# Substitutions in an antibody Fv directed at the RimO TRAM domain

The target is the TRAM domain of ribosomal protein uS12 methylthiotransferase RimO from Cutibacterium acnes.

Target sequence: EDRIGTRGRVMVEEIDEAVIGRAEHQGPEVDGCVTLVDAAAVSVGDIVDVEFVGSDGVDLVARPAN

Starting heavy (HC) and light (LC) chains, each numbered sequentially: VH: QVQLVQSGAEVKKPGASVKVSCKASGYTFTLHHMEWVRQAPRQGLEWMGEILPLLGEIRLNQKFKDRVTMTRDTSTSTVYMELSSLRSEDTAVYYCARLAGPGMFDYWGQGTLVTVSS VL: DIVMTQTPLSLSVTPGQPASISCRSSQSLVDSNGYTYLYWYLHKPGQPPQLLIYEVSNRYSGVPDRFSGSGSGTDFTLKISRVEAEDVGVYYCMQNLELPVTFGGGTKVEIK

Structure prediction before any mutation:
């Protein structure tokens, strides 16, 4: 889905080399995770207000909006 | 240890172009926007724009319109800022900086002096 | 563009005394979610700028607790409770609510 330029909320699920989460209305088995960029200060379990800025394959790319 | 290392000082004539590089290390290069900020002599800081290396997406200060291009090379973890049609008022120190979160430019390059003189 | 106005232009402070820097924005820096996009940076001589305060009042990692930020809406303040020699430099406020990102004109802090 093309959500680029929109806002949403993302729960951070995993932090490894990348910060990975899921959008608020996305189910656990829904296609595509959200990759957070510019997210050096987040922790697993955080709910982050974001702006979606693009996609990388099936995954959305978002940045923290706050 | 995050590091941003910029290319060396340049002297240019009006009408020329300059391309400043910023090589990143110590973090996942593709997952952070790189910001460009300049400072003219005896003046404050001026934001020029940003690039996200993952997507190559840029956002620019409209003041620079068609004069600024930003690119990246993920294989060398390097971003480039090119400013064309140089004028004497473009004389400044140019900084790259990593975006860690909204408004958080946490690591900066050492700066590149660009001097534009006839 | 959002204009950021700082006062004073410079301060000369006796070591150990407090300092206060004012920043006003030409419009509110609060977004629809209640976040305030106001930041403070320090540009020390011979160094690149460094982040001090994010989102009005949060100290960035490693910033001494003698630095504090406050304010709301359009009117913001950076305070240094006891100025030390290492605090010399030019302080800038910055907004990131709207593009372009804009900085204040700067406040030079010196030790007398």
């Amino acid at each position: 889905e093309d959500r680029i330029g929109t806002r949403g909320r993302v729960m951070v699920e995993e932090i490894d080399e990348a910060v990975i989460g899921r959008a608020e209305h996305q189910g656990p088995e829904v296609d595509g995770c959200v990759t957070l960029v510019d997210a050096a200060a987040v922790s697993v379990g955080d709910i982050v207000d974001v702006e979606f800025v693009g996609s990388d394959g099936v995954d959305l790319v978002a940045r923290p909006a706050n | 240890q995050v590091q941003l290392v910029q290319s060396g000082a340049e002297v240019k004539k009006p009408g020329a172009s300059v391309k400043v590089s910023c090589k990143a290390s110590g973090y996942t290069f593709t997952l952070h926007h790189m910001e460009w900020v300049r400072q003219a002599p005896r003046q404050g800081l001026e934001w020029m724009g940003e690039i996200l290396p993952l997507l190559g997406e840029i956002r620019l200060n409209q003041k620079f319109k068609d004069r600024v291009t930003m690119t990246r090379d993920t294989s060398t973890s390097t971003v480039y800022m090119e400013l064309s049609s140089l004028r004497s008022e473009d004389t400044a120190v140019y900084y790259c900086a990593r975006l860690a979160g909204p408004g958080m430019f946490d690591y900066w390059g050492q700066g590149t002096l660009v001097t534009v003189s006839s | 563009d959002i204009v950021m106005t700082q006062t004073p232009l410079s301060l000369s402070v006796t070591p150990g005394q407090p300092a206060s820097i004012s920043c006003r924005s030409s419009q509110s820096l609060v977004d629809s979610n209640g976040y305030t996009y106001l930041y403070w940076y320090l540009h020390k001589p011979g160094q690149p700028p460094q982040l001090l305060i994010y989102e009005v009042s949060n100290r960035y990692s490693g910033v001494p607790d003698r630095f504090s930020g406050s304010g709301s809406g359009t009117d913001f303040t950076l305070k240094i409770s006891r100025v030390e020699a290492e605090d010399v430099g030019v302080y800038y406020c910055m907004q990131n609510l709207e593009l372009p990102v804009t900085f204040g004109g700067g406040t030079k802090v010196e030790i007398k």

Every structure and outcome here is a computed prediction, not an experimental measurement.

## HC T28K + LC D31W

HC T28 hydrogen-bonds to the backbone of target E17, and LC D31 forms a salt bridge with target R7. Does substituting lysine and tryptophan weaken binding?

No, predicted binding looks unaffected, and the starting design remains the current lead. Both new side chains rest against the old partners, so packing may make up for the lost polar bonds.

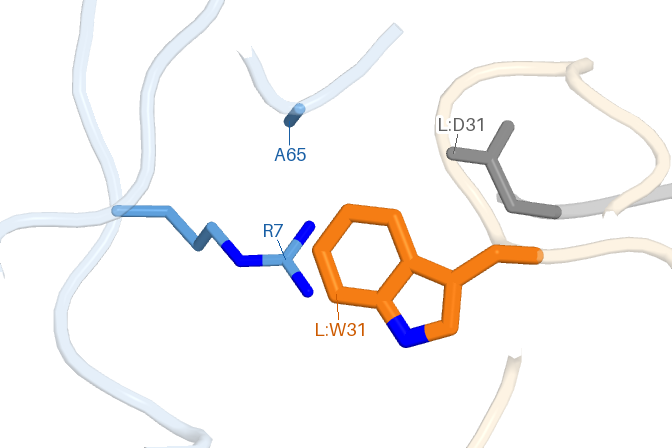
LC D31W beside target R7 and A65, with the old side chain gray, the new one orange and target residues blue. These views use one predicted model apiece and draw its polar contacts as dashes; the description keeps to bonds found in a majority of the models.

## HC L31R + LC D31E

HC L31 touches target A18 and shares a backbone hydrogen bond with target D38, while LC D31 pairs with target R7. Are arginine and glutamate tolerated here without loss of affinity?

No, predicted affinity falls sharply. No reliable binding arrangement emerges, so contacts cannot tell us which substitution is responsible.

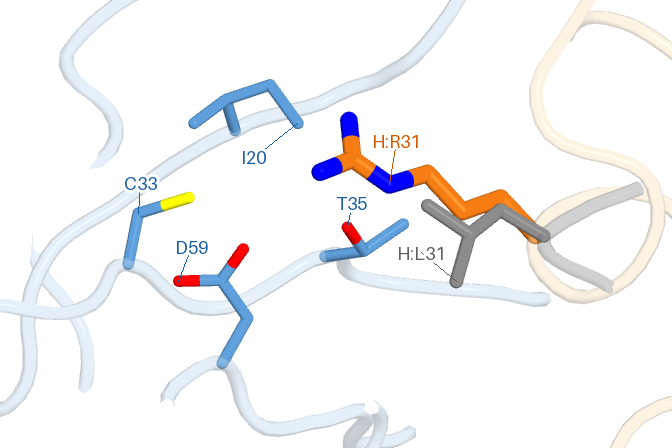
HC L31R, with the old binder overlaid on the new pose, near target I20, C33, T35 and D59.

## HC L54F + LC Y37L

HC L54 lies against target V61. LC Y37 touches target A65 and N66 and hydrogen-bonds to the former's backbone. How would phenylalanine and leucine affect complex formation?

It is predicted to be disfavored. HC F54 adds contact with target D56, but LC L37 keeps only target N66. Leucine lacks tyrosine's hydroxyl, and the lost bond may outweigh the added packing.

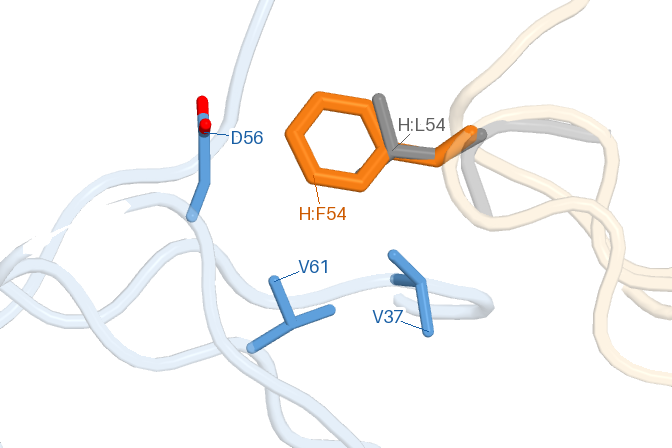
HC L54F with target V37, D56 and V61.

## HC H33F + LC Y37L

HC H33 touches and hydrogen-bonds to target D38 and R63, while LC Y37 bonds to target A65. Would phenylalanine and leucine be a gain or a loss for binding?

A predicted loss. HC F33 keeps its backbone bond and adds contact with target V37, but neither new side chain can hydrogen-bond. Either missing polar group could be the cause.

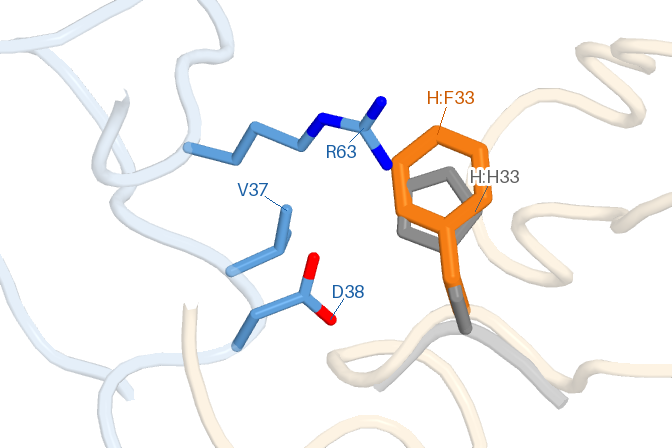
HC H33F with target V37, D38 and R63.

## HC A100S

HC A100 shares a backbone hydrogen bond with target A40. Does serine weaken binding?

Yes, it is predicted to. HC S100 only grazes target D38, A39 and A40, and the bond disappears. HC P102 and LC Y35 also let go of target N66, suggesting that the loop sits differently in this setting.

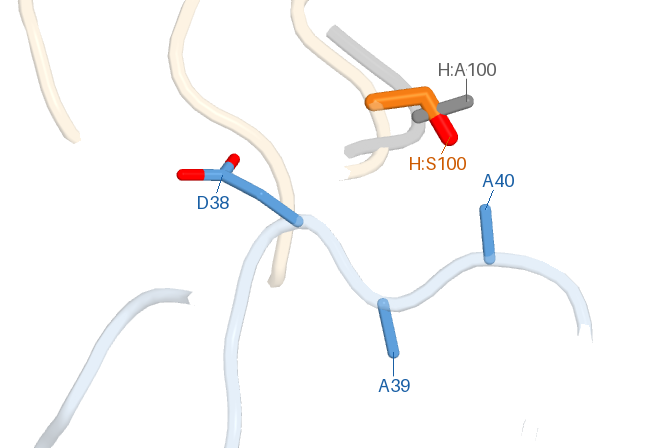
HC A100S with target D38, A39 and A40.

## HC A100S + HC P102N

Near the bond between HC A100 and target A40, HC P102 rests on target P64 and N66. Can serine and asparagine replace them without loss of affinity?

No, modelled affinity drops. HC S100 bonds to the backbone of target A39 instead, HC N102 makes little contact, and HC E50 loses its salt bridge to target R63. Removing the rigid proline may contribute, though serine alone is already unfavorable.

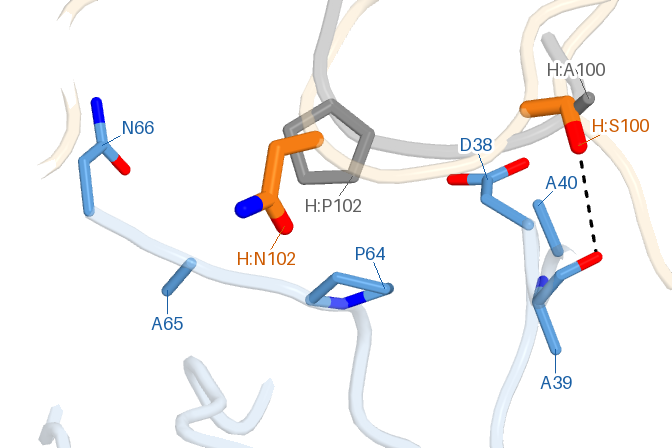
HC A100S + HC P102N with target D38 to A40 and P64 to N66.

## HC H33N + HC P102V

HC H33 links target D38 and R63, and HC P102 meets target P64 and N66. What do you expect asparagine and valine to do to complex formation?

It is predicted to be strongly disfavored. The Fv cannot be placed with confidence, leaving no dependable contacts to explain why.

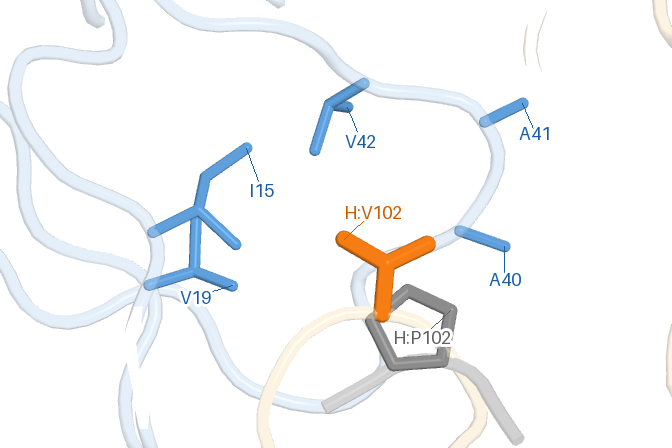
HC P102V, with the old binder overlaid on the new pose, near target I15, V19 and A40 to V42.

## HC H32Y + HC P102G

HC H32 leans on target D38, and HC P102 on target P64 and N66. Would tyrosine and glycine bring a gain or a loss?

Neither, in the prediction, so the current lead stays. HC Y32 adds a hydrogen bond to the backbone of target A39, while glycine gives up most of proline's packing. The effects may cancel.

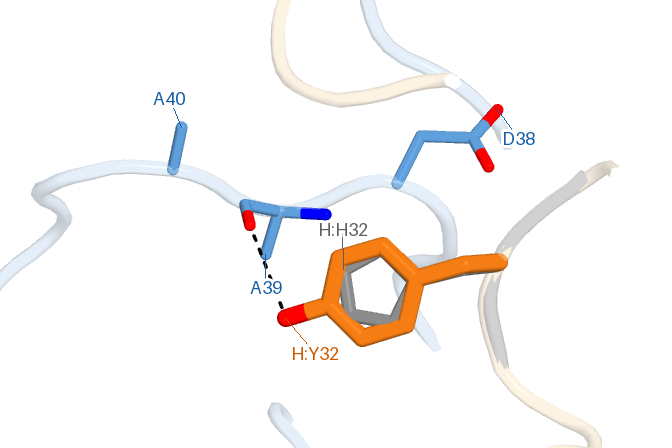
HC H32Y with target D38, A39 and A40.

## HC H33F + HC A100S

HC H33 hydrogen-bonds to target D38 and R63, and HC A100 to target A40. Do phenylalanine and serine weaken binding?

Yes, predicted binding is far weaker. HC F33 touches target V37, V53 and R63, but histidine's side-chain bonds are gone, as is the bond to target A40. Serine alone costs less, suggesting that hydrophobic packing cannot replace histidine's polar contacts.

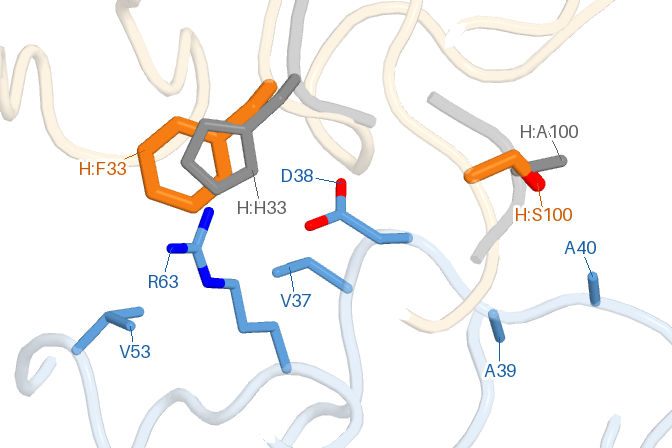
HC H33F + HC A100S with target V37 to A40, V53 and R63.

## HC A100W

The small HC A100 meets target A40 backbone to backbone. Is tryptophan tolerated there?

No, much predicted affinity is lost. HC W100 touches target A40 without the hydrogen bond, HC H33 and HC E50 lose contacts with target R63, and HC P102 leaves target P64. The bulky ring probably pushes its neighbors out of position.

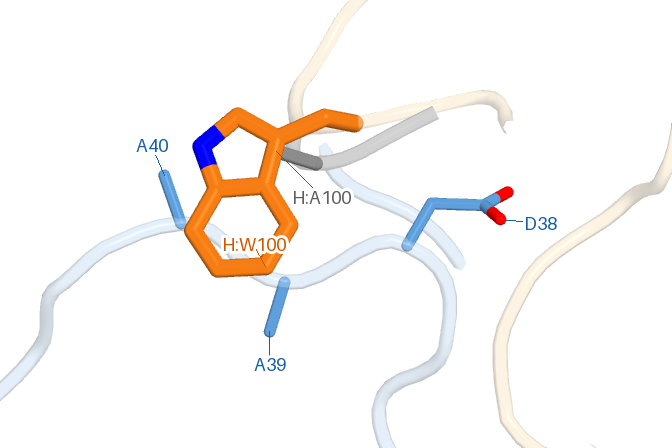
HC A100W with target D38, A39 and A40.

## HC H32Y + HC A100S

HC H32 contacts target D38, and HC A100 bonds to target A40. What happens to complex formation with tyrosine and serine together?

It is predicted to be slightly favored, and this variant becomes the current lead. HC Y32 spans target D38 and A40, HC S100 keeps the backbone bond, and HC G101 gains one to target D38. Since serine alone is unfavorable, tyrosine helps in this pairing, perhaps by steadying target A40 against the loop.

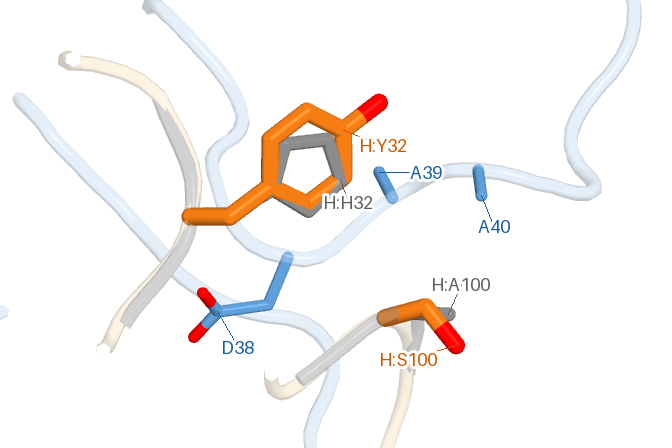
HC H32Y + HC A100S with target D38, A39 and A40.

## HC T28N + HC H33L

In the current lead, HC T28 just brushes target E17, while HC H33 bonds to target D38 and R63. Would asparagine and leucine be a gain or a loss?

A large predicted loss. HC N28 bonds to the backbone of target E17, but HC L33 makes no side-chain bonds, and the salt bridge from HC E50 to target R63 breaks. Disruption of that polar network is the likely cause.

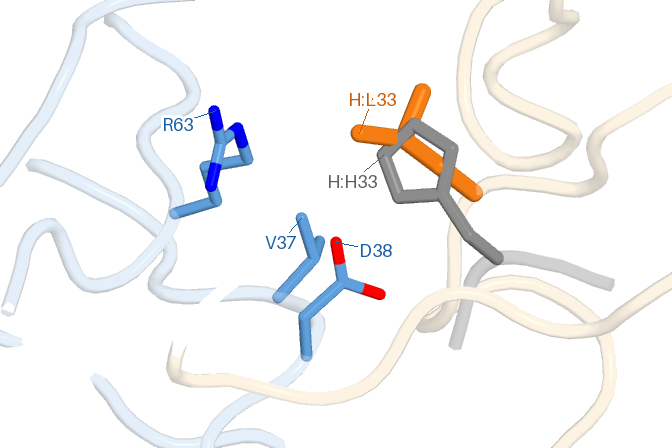
HC H33L with target V37, D38 and R63.

## HC L31M + LC N33D

HC L31 touches target A18 and bonds to the backbone of target D38, while LC N33 scarcely reaches target R7 and D49. Do methionine and aspartate weaken binding?

No, they are predicted to strengthen it, and both join the current lead. HC M31 keeps leucine's contacts and extends to target T35, while LC D33 gives target R7 a second salt bridge. Flexible hydrophobic reach and complementary charge may both help, but their shares cannot be separated.

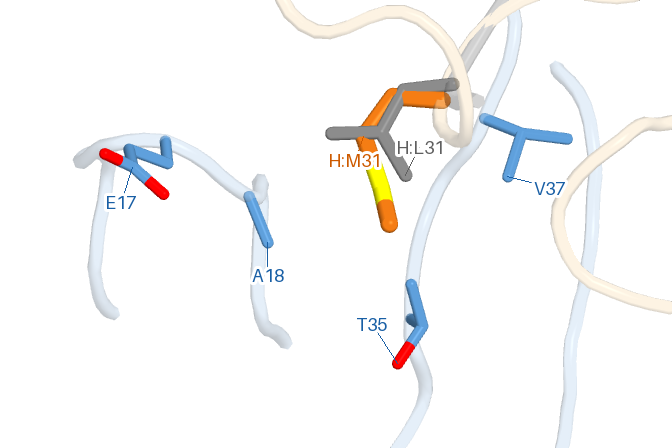
HC L31M with target E17, A18, T35 and V37.

## HC S100R + HC P102T

HC S100 bonds to the backbone of target A40, and HC P102 now covers target P64, A65 and N66. Are arginine and threonine tolerated without loss of affinity?

No, computed affinity falls steeply. HC R100 touches target A40 without bonding, HC Y32 loses that same residue, and HC T102 misses target A65. A long side chain and a less constrained loop may together spoil the fit.

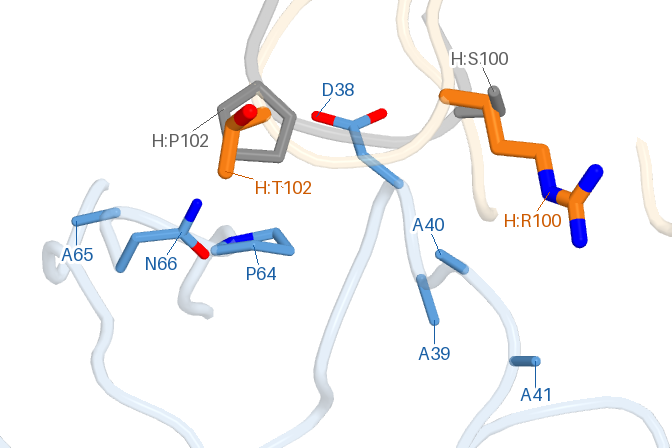
HC S100R + HC P102T with target D38 to A41 and P64 to N66.

## HC P102T + LC Y37T

HC P102 lies along target P64 to N66, where LC Y37 bonds to the backbone of target A65. How would two threonines affect complex formation?

It is predicted to be heavily disfavored, and no trustworthy pose results. Losing two holds on one stretch is a plausible reason, but there are no contacts to confirm it.

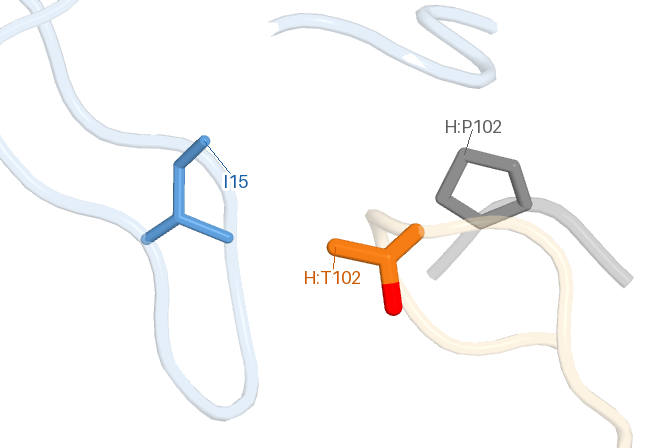
HC P102T, with the old binder overlaid on the new pose, near target I15.

## HC S100N

HC S100 uses its own backbone to bond with that of target A40. Would asparagine be a gain or a loss?

A predicted gain, and it enters the current lead. HC N100 now bonds to the backbone of target A40 through its side chain. The amide seems long enough to reach, without the bulk of tryptophan or arginine.

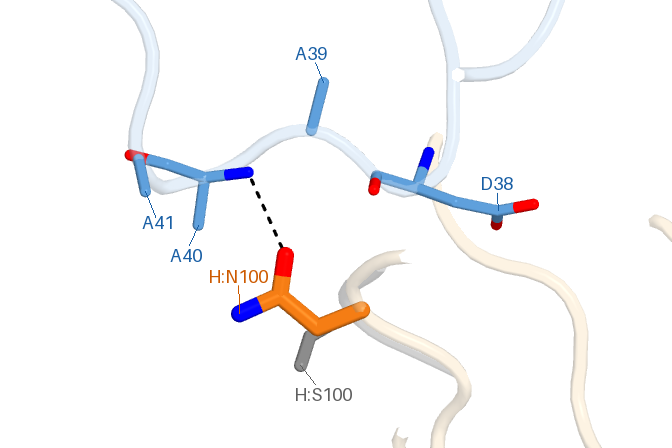
HC S100N with target D38 to A41.

## HC E50W + LC Y35S

HC E50 forms a salt bridge with target R63, and LC Y35 lies against target N66. Do tryptophan and serine weaken binding?

Yes, greatly, according to the prediction. LC S35 hydrogen-bonds to target N66, but HC W50 hardly meets target R63, which also loses its packing with HC H33. Depriving that arginine of its countercharge probably matters, though the lost tyrosine ring may too.

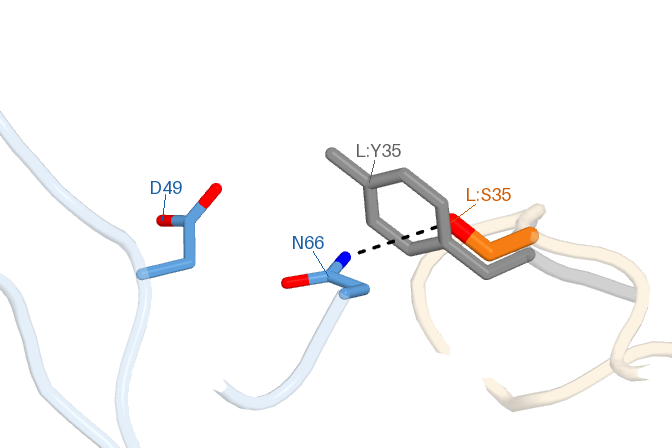
LC Y35S with target D49 and N66.

## What does this target want from a binder?

The best design overall carries HC L31M + HC H32Y + HC A100N + LC N33D. It is predicted to bind far better than the starting design, with a confidently modelled interface.

Final sequences: VH: QVQLVQSGAEVKKPGASVKVSCKASGYTFTMYHMEWVRQAPRQGLEWMGEILPLLGEIRLNQKFKDRVTMTRDTSTSTVYMELSSLRSEDTAVYYCARLNGPGMFDYWGQGTLVTVSS VL: DIVMTQTPLSLSVTPGQPASISCRSSQSLVDSDGYTYLYWYLHKPGQPPQLLIYEVSNRYSGVPDRFSGSGSGTDFTLKISRVEAEDVGVYYCMQNLELPVTFGGGTKVEIK

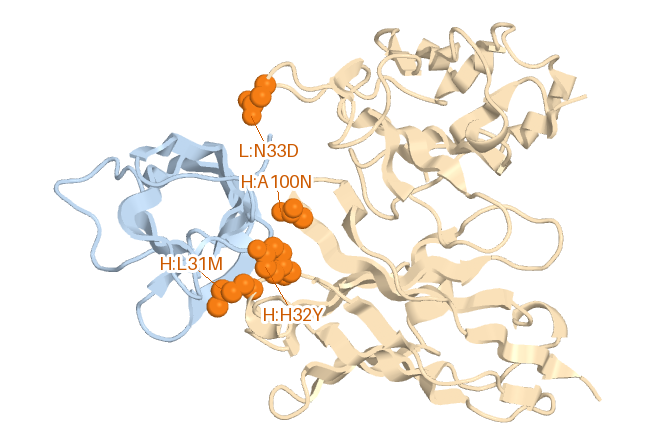
The final complex, with the target pale blue, the binder pale orange and side chains that differ from the start as orange spheres.

The predictions favor a polar center, with histidine at HC 33 against target D38 and R63, and glutamate at HC 50 balancing that arginine. Beside target A40, they favor tyrosine at HC 32 and a compact amide at HC 100.

Around this center, the favored design places hydrophobic side chains: methionine at HC 31 against target A18 and T35, and leucines at HC 52, 54 and 55 over target V37 and V61. Aspartates at LC 31 and 33 pair with target R7, while HC P102, LC Y35 and LC Y37 hold target P64 to N66.

The predictions discourage bulk at HC 100 and replacement of HC H33, HC E50 or LC Y37, although those three are only changed alongside other residues. HC P102 also looks best kept, since only glycine, paired with HC H32Y, breaks even. Finally, they favor judging substitutions in context, because the same serine at HC 100 is a predicted loss alone and part of a slight gain with HC Y32.